Editing an antibody against a Clostridium tertium protein

The target is a type II secretion system F family protein from Clostridium tertium.

Target sequence: MKKIKLIFNKSDFNSLSLLSGNMAMLHKEGISLLIMMDLLTELPLRKTYKESIRNIKNFIAEGKSLNDSFNEFNDLYPEFFVGMVSMGEKSTMIKLAFSNLQLKMF

Starting antibody Fv, numbered sequentially along each chain: VH: EVKLDETGGGLVQPGRPMKLSCVASGFTLSEYYVNWVRQSPEKGLEWVAQILTKTYSYETYYSDSVKGRFTISRDDSKSSVYLQMNNLRVEDMGIYYCTGKTYDLEYWGQGTSVTVSS VL: DVVMTQTPLSLPVSLGDQASISCRSSQSLFTRYSSNFVRWYLQKPGQSPKVLIYKTSERASGVPDRFSGSGSGTDFTLKISRVEAEDLGVYFCSQSFDMPLTFGGGTKLEIK

Co-folded model of the target and the binder:
């Protein structure tokens, strides 16, 4: 059963902000998607977020969409995060989507 | 009927190139990731390369044993995937399968045999 | 790379027996999803591998219910409750939890 987290603390948003900022930077540098996921696990994230990125990479490598892969962790990634990442996945506006996520992290 | 047909195998001398083809029928290949997997008596089943779909800009990934020598590509309009193998080595010999997969489905072709012998 | 160690290498059985095949991964970290990336295959003589089990325990379409998969963490098992002649062949496990995709060495199921 999926668990939906209704309240995110400062530590959650620090990890989300670090992720969105680095995803935008790595995409701008032309880093491939699965390599990007590997690099993101090296960031100083909370352990649960780091583990989730490893699993998200694995889901994508198995054929899940980026959106569905993040939704496996809806207790860590709020709907607005997943929506913005999904928008970037489907368009050349991926840099803008990630930048908008970073601005919305409080 | 779902089918993946590999062709292009045969006998080749070490150092020479060879190109394998895989043609899909009975399903929409463009919705599937495609892998090449090879099988030999010495090493069993060994993943070789993967190519993603158009959604992921056809990104490609290679095992360390073939990086720089092999190139996977696809032409969705022809329902086809290719493996260009350059500078073949004896350790590359085996039966090469193309596989098509989504998260929930996986299809294998019948394989094409690659023999590398001087 | 994640190593999949499969045992036994050869499994002679009589028709109607239960068969059990083990696969152990070298993955050093456990997650709640590591089991989602384990598959089992049967390669019948003269054929290519075909998927039997996805996600450790989910049977592929058309696979009889005498096949069952289980496991978690690093230890995974395929069981055949009553072996039939059509089950003859080589069984492989695989993991895609961490790239590259890797396969077990195979278990040859042979009828005595």
């Amino acid at each position: 059963m999926k668990k939906i987290k209704l309240i995110f603390n400062k530590s959650d948003f620090n990890s989300l902000s670090l992720l969105s900022g680095n995803m935008a930077m790595l995409h701008k540098e032309g880093i491939s998607l699965l390599i990007m996921m590997d690099l993101l696990t090296e960031l100083p994230l909370r352990k649960t977020y780091k583990e989730s990125i490893r699993n998200i990479k694995n889901f994508i490598a198995e054929g899940k969409s980026l959106n569905d892969s993040f939704n496996e962790f809806n207790d860590l990634y709020p709907e607005f995060f997943v929506g913005m990442v999904s928008m970037g996945e489907k368009s050349t506006m991926i840099k803008l989507a990630f930048s908008n996520l970073q601005l919305k992290m409080f | 009927e779902v089918k993946l047909d590999e062709t292009g195998g045969g006998l080749v001398q070490p150092g020479r190139p060879m190109k394998l083809s895989c043609v899909a029928s009975g399903f929409t290949l463009s919705e599937y990731y495609v892998n090449w997997v090879r099988q030999s008596p010495e090493k069993g089943l060994e993943w070789v390369a993967q190519i993603l779909t158009k959604t992921y800009s056809y990104e490609t990934y290679y095992s360390d044993s073939v990086k720089g020598r092999f190139t996977i590509s696809r032409d969705d309009s022809k329902s086809s995937v290719y493996l260009q193998m350059n500078n073949l080595r004896v350790e590359d010999m085996g039966i090469y399968y193309c596989t098509g997969k989504t998260y929930d489905l996986e299809y294998w072709g019948q394989g094409t045999s690659v023999t590398v012998s001087s | 790379d994640v190593v999949m160690t499969q045992t036994p290498l050869s499994l002679p059985v009589s028709l109607g027996d239960q068969a059990s095949i083990s696969c152990r991964s070298s993955q050093s970290l456990f997650t709640r999803y590591s089991s989602n990336f384990v598959r089992w295959y049967l390669q019948k003589p003269g054929q290519s591998p075909k998927v039997l089990i996805y996600k450790t325990s989910e049977r592929a379409s058309g696979v009889p219910d005498r096949f069952s998969g289980s496991g978690s963490g690093t230890d995974f098992t395929l069981k055949i409750s009553r072996v039939e002649a059509e089950d003859l062949g080589v069984y492989f496990c695989s993991q895609s939890f961490d790239m590259p995709l890797t396969f077990g060495g195979g278990t040859k199921l042979e009828i005595k």

None of these binders has been made or tested, so all structures and outcomes are predictions.

Q: The first mutant has phenylalanine in place of heavy-chain Leu52, tyrosine in place of heavy-chain Glu59 and serine in place of light-chain Phe97. Leu52 has no stable contact, Glu59 meets target Ser32 and Leu33, and Phe97's backbone hydrogen-bonds to target Asn58. Does binding weaken or strengthen?

A: It is predicted to weaken greatly relative to the start. No reliable bound structure emerges, so contacts cannot explain the loss.

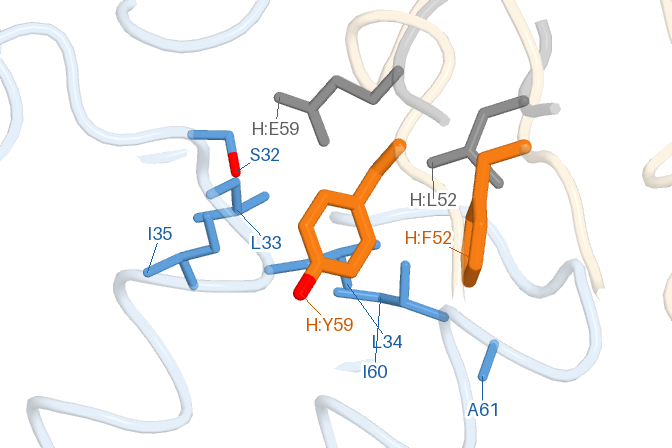
Heavy-chain tyrosine in place of Glu59 and phenylalanine in place of Leu52, with old side chains gray, new ones orange and target residues, including Leu34 and Ala61, blue. In every panel, a dashed line is a polar contact in that particular model; the discussion ignores those that don't recur across predictions.

Q: Histidine goes in place of heavy-chain Lys101, which forms a salt bridge with target Glu62, and valine in place of light-chain Thr31, which hydrogen-bonds to target Asn55. How does this mutant rank?

A: Its predicted binding is about level with the start, which stays. His101 bonds to the target's Glu62 backbone, and Val31 lies against target Phe59 and Phe73. The added hydrophobic contact may offset the lost polar bonds.

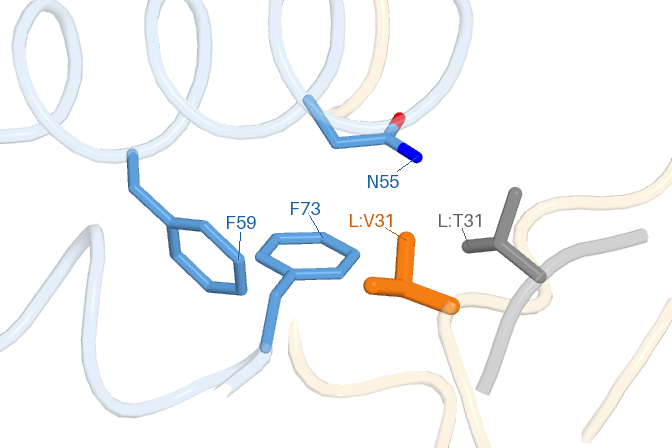
Valine in place of light-chain Thr31, with target Asn55, Phe59 and Phe73.

Q: Proline goes in place of heavy-chain Tyr33, which contacts target Ile60 through Gly63, and leucine in place of light-chain Phe97, the backbone partner of target Asn58. Better, worse or a tie?

A: Worse, by prediction, with no dependable placement on the target. Proline lacks tyrosine's reach and hydroxyl and may distort the loop, though either edit could be responsible.

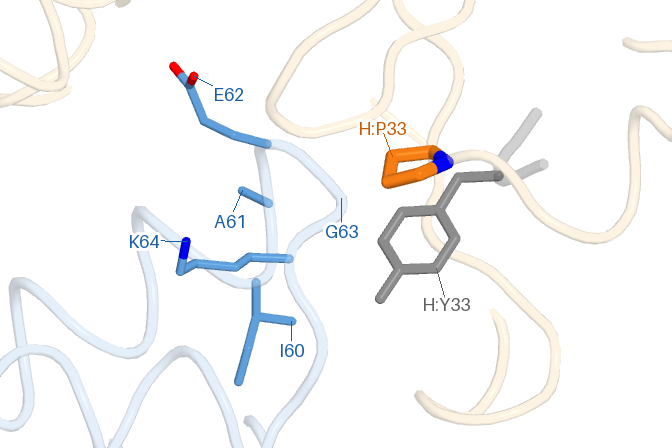
Proline in place of heavy-chain Tyr33, with target Ile60 through Lys64.

Q: This mutant combines phenylalanine in place of heavy-chain Leu52, histidine in place of heavy-chain Lys101 and valine in place of light-chain Thr31. Leu52 has no regular partner, while Lys101 and Thr31 engage target Glu62 and Asn55. What happens to binding strength?

A: It is predicted to increase, making this the best design so far. Phe52 rests on target Leu34 and Ala61, His101 bonds to that alanine's backbone, and Val31 meets target Asn55, Phe59 and Phe73. The other two edits only tied without Phe52, so its ring seems decisive here, probably by covering nonpolar surface that leucine misses.

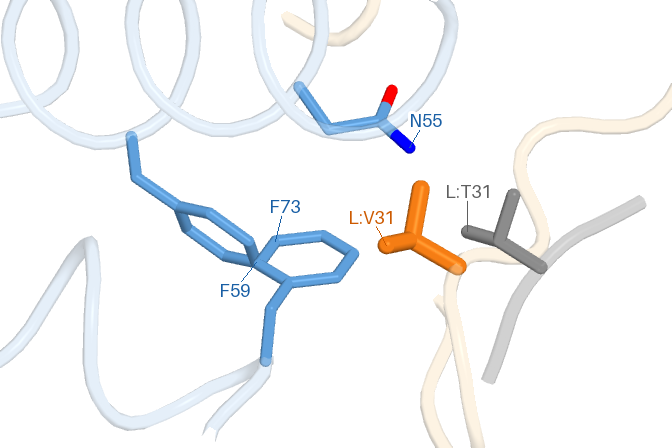
Valine in place of light-chain Thr31, beside target Asn55, Phe59 and Phe73.

Q: With those edits kept, the heavy chain takes glutamate in place of Tyr33 and serine in place of Tyr56. Tyr33 contacts target Ile60, Ala61 and Gly63, and Tyr56 covers target Leu33, Leu34 and Ile60. Is the association weaker or stronger?

A: Far weaker, as modelled, and the complex is uncertain. Smaller polar side chains probably cannot replace two rings on this largely nonpolar surface.

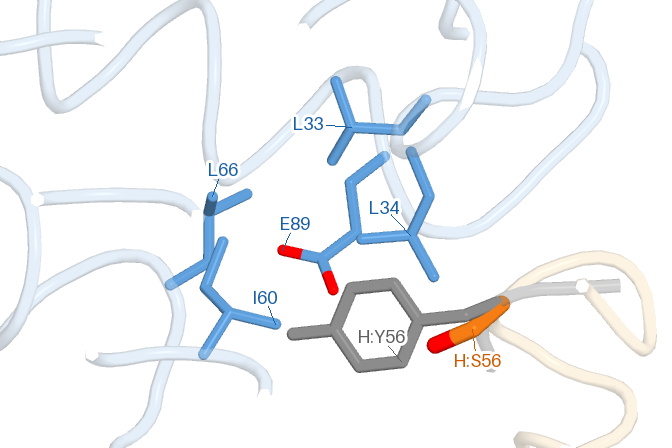
Serine in place of heavy-chain Tyr56, with target Leu33, Leu34 and Ile60.

Q: The heavy chain takes asparagine in place of Tyr33, valine in place of Thr55 and serine in place of Thr102. Tyr33 contacts target Ile60, Ala61 and Gly63, Thr55 grazes target Glu89, and Thr102 grazes target Glu62 and Gly63. Where does this mutant rank?

A: Far below the best design so far in predicted binding. Asn33 bonds to the target's Ala61 backbone, but heavy-chain His101 loses its bond there. The missing tyrosine packing is a plausible cause, though it is not isolated.

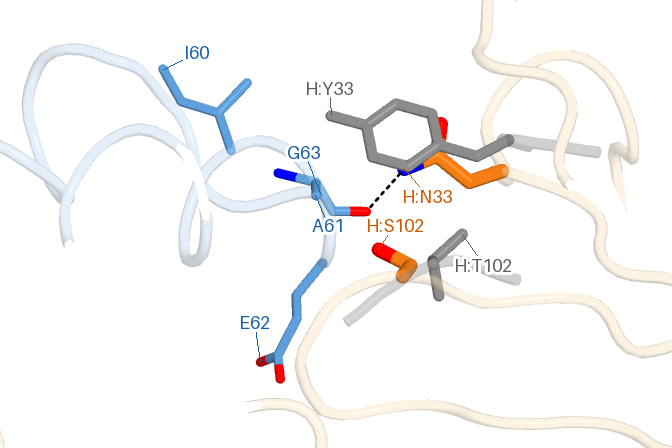
Heavy-chain asparagine in place of Tyr33 and serine in place of Thr102, with target Ile60 through Gly63.

Q: The light chain takes serine in place of Asn36, which brushes target Glu62, and asparagine in place of Ser96, which hydrogen-bonds to it. Better, worse or a tie?

A: Much worse, by prediction, with no trustworthy bound structure. Asparagine may be too bulky where serine's small hydroxyl meets the carboxylate.

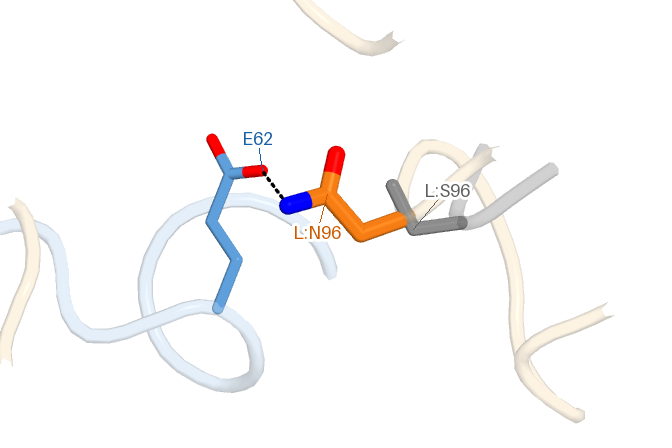
Asparagine in place of light-chain Ser96, with target Glu62.

Q: The heavy chain takes tryptophan in place of Tyr56, which covers target Leu33, Leu34 and Ile60, and tyrosine in place of His101, which bonds to the target's Ala61 backbone. How does binding strength respond?

A: Computed strength falls sharply. The binder cannot be placed reliably, so crowding by either larger ring is only a guess.

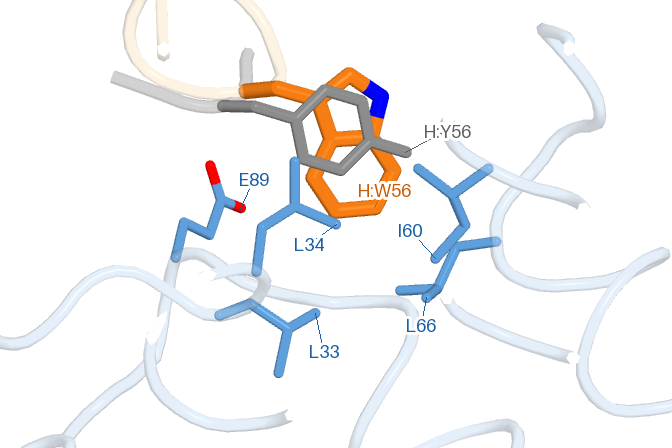
Tryptophan in place of heavy-chain Tyr56, with target Leu33, Leu34 and Ile60.

Q: The light chain takes histidine in place of Arg39 and aspartate in place of Ser96. These hold target Glu62 by a salt bridge and a hydrogen bond, respectively. Does binding weaken or strengthen?

A: It is expected to weaken greatly, and no convincing complex emerges. Losing a positive charge and adding a negative one probably makes this site hostile to glutamate.

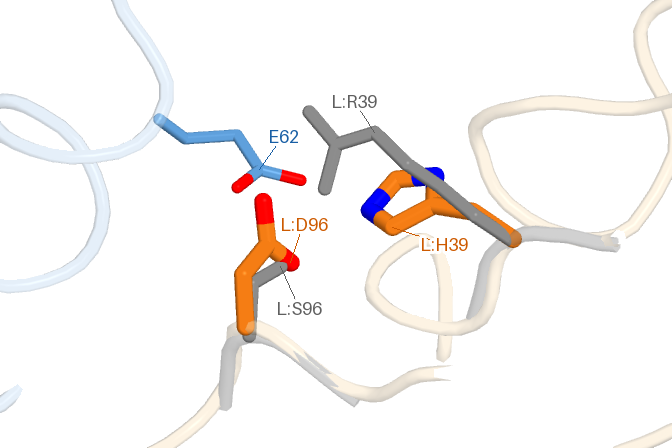
Light-chain aspartate in place of Ser96 and histidine in place of Arg39, with target Glu62.

Q: The heavy chain takes alanine in place of Ser57, which skims target Ser32, and phenylalanine in place of Tyr103, which lies along target Glu62 through Lys64 and hydrogen-bonds to that lysine. How does this mutant rank?

A: Below the best design so far, as predicted. Phe103 still meets target Glu62 and Lys64 and gains a backbone bond, but the bond to the lysine disappears, as does some packing on target Leu34 and Ile35. Either loss could matter.

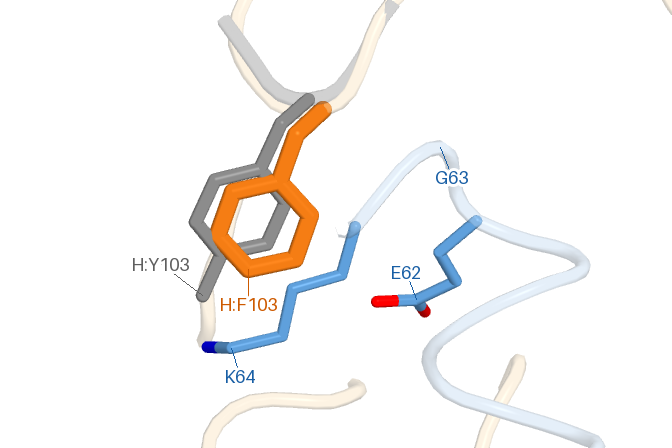
Phenylalanine in place of heavy-chain Tyr103, with target Glu62, Gly63 and Lys64.

Q: Tyrosine goes in place of heavy-chain Glu59, now touching target Ser32, Leu34 and Ile35, and arginine in place of light-chain Met99, which has no lasting contact. Better, worse or a tie?

A: Better in predicted binding, so both edits are kept. Tyr59 lies against target Leu34, Ile35 and Asp38 and hydrogen-bonds to the aspartate, while Arg99 only grazes target Asn58 and Ala61. A ring tipped with a hydroxyl probably suits this greasy patch with an acidic edge better than glutamate does, though arginine may contribute.

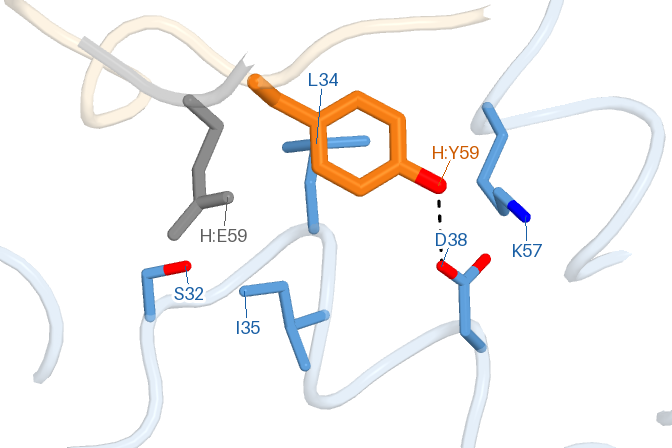
Tyrosine in place of heavy-chain Glu59, with target Leu34, Ile35 and Asp38.

Q: Isoleucine goes in place of heavy-chain Tyr103, which covers target Glu62 through Lys64, and histidine in place of light-chain Arg39, now only brushing that glutamate. What happens to binding strength?

A: It is predicted to drop steeply. The binder sits differently, with Ile103 against target Glu29 and His39 lacking a stable partner. The edits may together undo the grip around target Glu62.

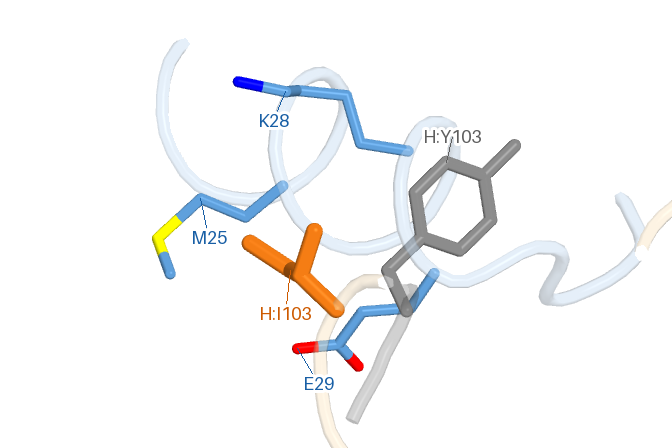
Isoleucine in place of heavy-chain Tyr103, with target Met25, Lys28 and Glu29.

Q: Isoleucine goes in place of heavy-chain Thr53, which has no consistent contact, and serine in place of light-chain Phe97, whose backbone bonds to target Asn58. Is the association weaker or stronger?

A: Stronger, as modelled, and this becomes the best design so far. Ser97 keeps the backbone bond, which needs no ring, and Ile53 finds no partner. Light-chain Phe37 gains contact with target Glu62, but the contacts do not clearly explain the improvement.

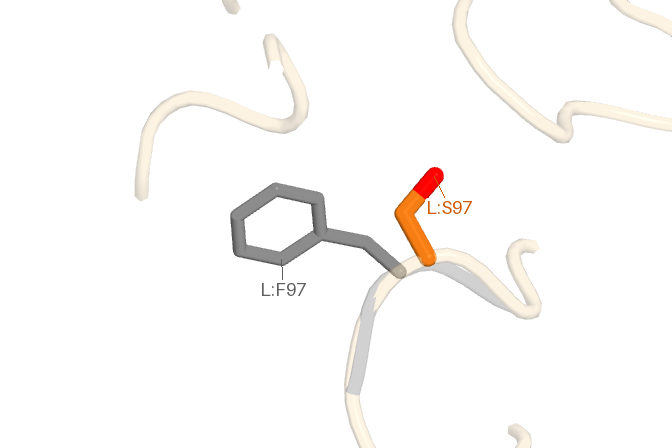
Serine in place of light-chain Phe97, with no target residue near enough to draw.

Q: Serine goes in place of heavy-chain Thr55, which grazes target Glu89, and alanine in place of light-chain Phe37, which presses against target Phe59 and Glu62. Where does this mutant rank?

A: Below the best design so far in computed binding. Ser55 has no stable contact, Ala37 scarcely reaches target Glu62, and heavy-chain Tyr59 loses packing against target Asp38. A methyl group probably cannot fill the space the ring leaves.

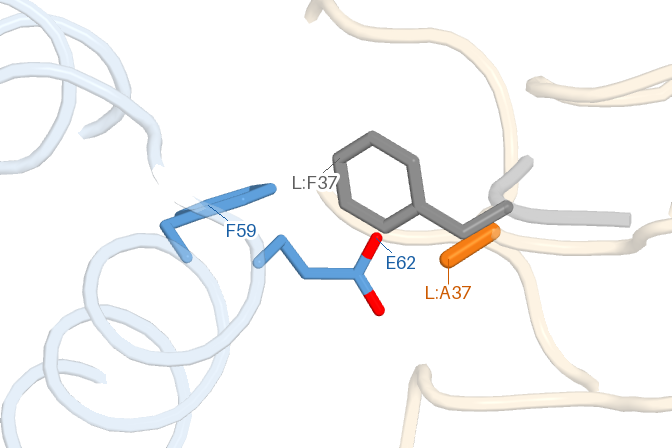
Alanine in place of light-chain Phe37, with target Phe59 and Glu62.

Q: Alanine goes in place of heavy-chain Lys54, leucine in place of light-chain Phe30 and asparagine in place of light-chain Ser35. None of the old residues consistently touches the target. Better, worse or a tie?

A: A predicted tie, so the edits are not kept. The new residues also lack regular contacts, which probably explains why little changes.

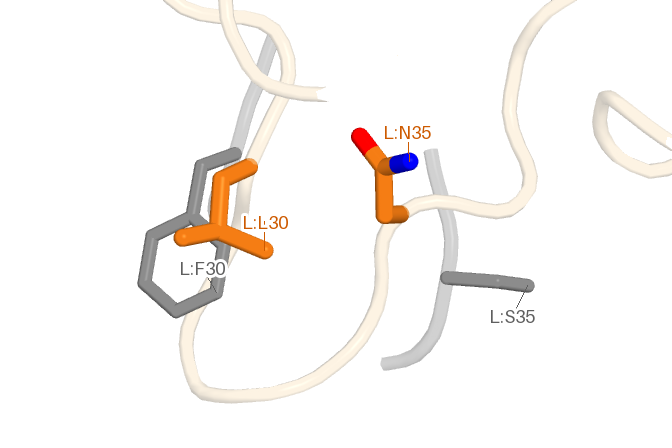
Light-chain asparagine in place of Ser35 and leucine in place of Phe30, with no target residue near enough to draw.

The overall best design carries heavy-chain Phe52, Ile53, Tyr59 and His101 and light-chain Val31, Ser97 and Arg99. It is predicted to bind far better than the start, with moderate confidence in its interface. It includes all three edits of the first mutant, so a losing combination need not condemn its parts.

Final sequence: VH: EVKLDETGGGLVQPGRPMKLSCVASGFTLSEYYVNWVRQSPEKGLEWVAQIFIKTYSYYTYYSDSVKGRFTISRDDSKSSVYLQMNNLRVEDMGIYYCTGHTYDLEYWGQGTSVTVSS VL: DVVMTQTPLSLPVSLGDQASISCRSSQSLFVRYSSNFVRWYLQKPGQSPKVLIYKTSERASGVPDRFSGSGSGTDFTLKISRVEAEDLGVYFCSQSSDRPLTFGGGTKLEIK

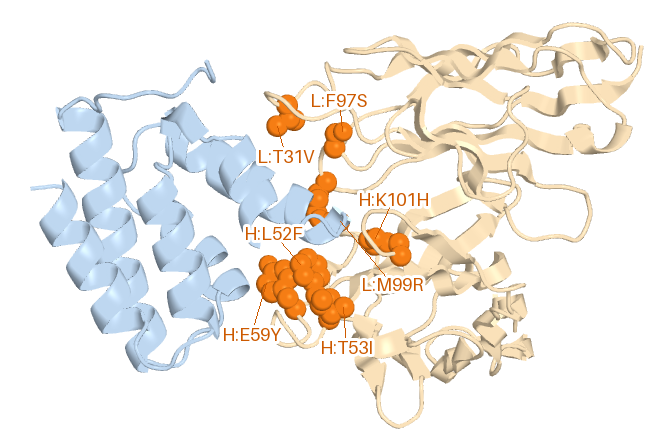
The final complex, with the target pale blue, the binder pale orange and side chains that differ from the start as orange spheres.

The predictions favor aromatic side chains at heavy-chain positions 33, 52, 56 and 59 over target Leu34, Ile35, Ile60 and Ala61, with Tyr59 also bonding to target Asp38. Around target Glu62, they favor a positive charge at light-chain 39, a small hydroxyl at light-chain 96, and the rings of light-chain Phe37 and heavy-chain Tyr103. Light-chain 97 contacts the target through its backbone and can be small. Although the evidence comes mostly from combined edits, the predictions argue against stripping away the contacting rings, enlarging heavy-chain 56 and 101 together, or putting extra bulk or negative charge at light-chain 96 beside target Glu62.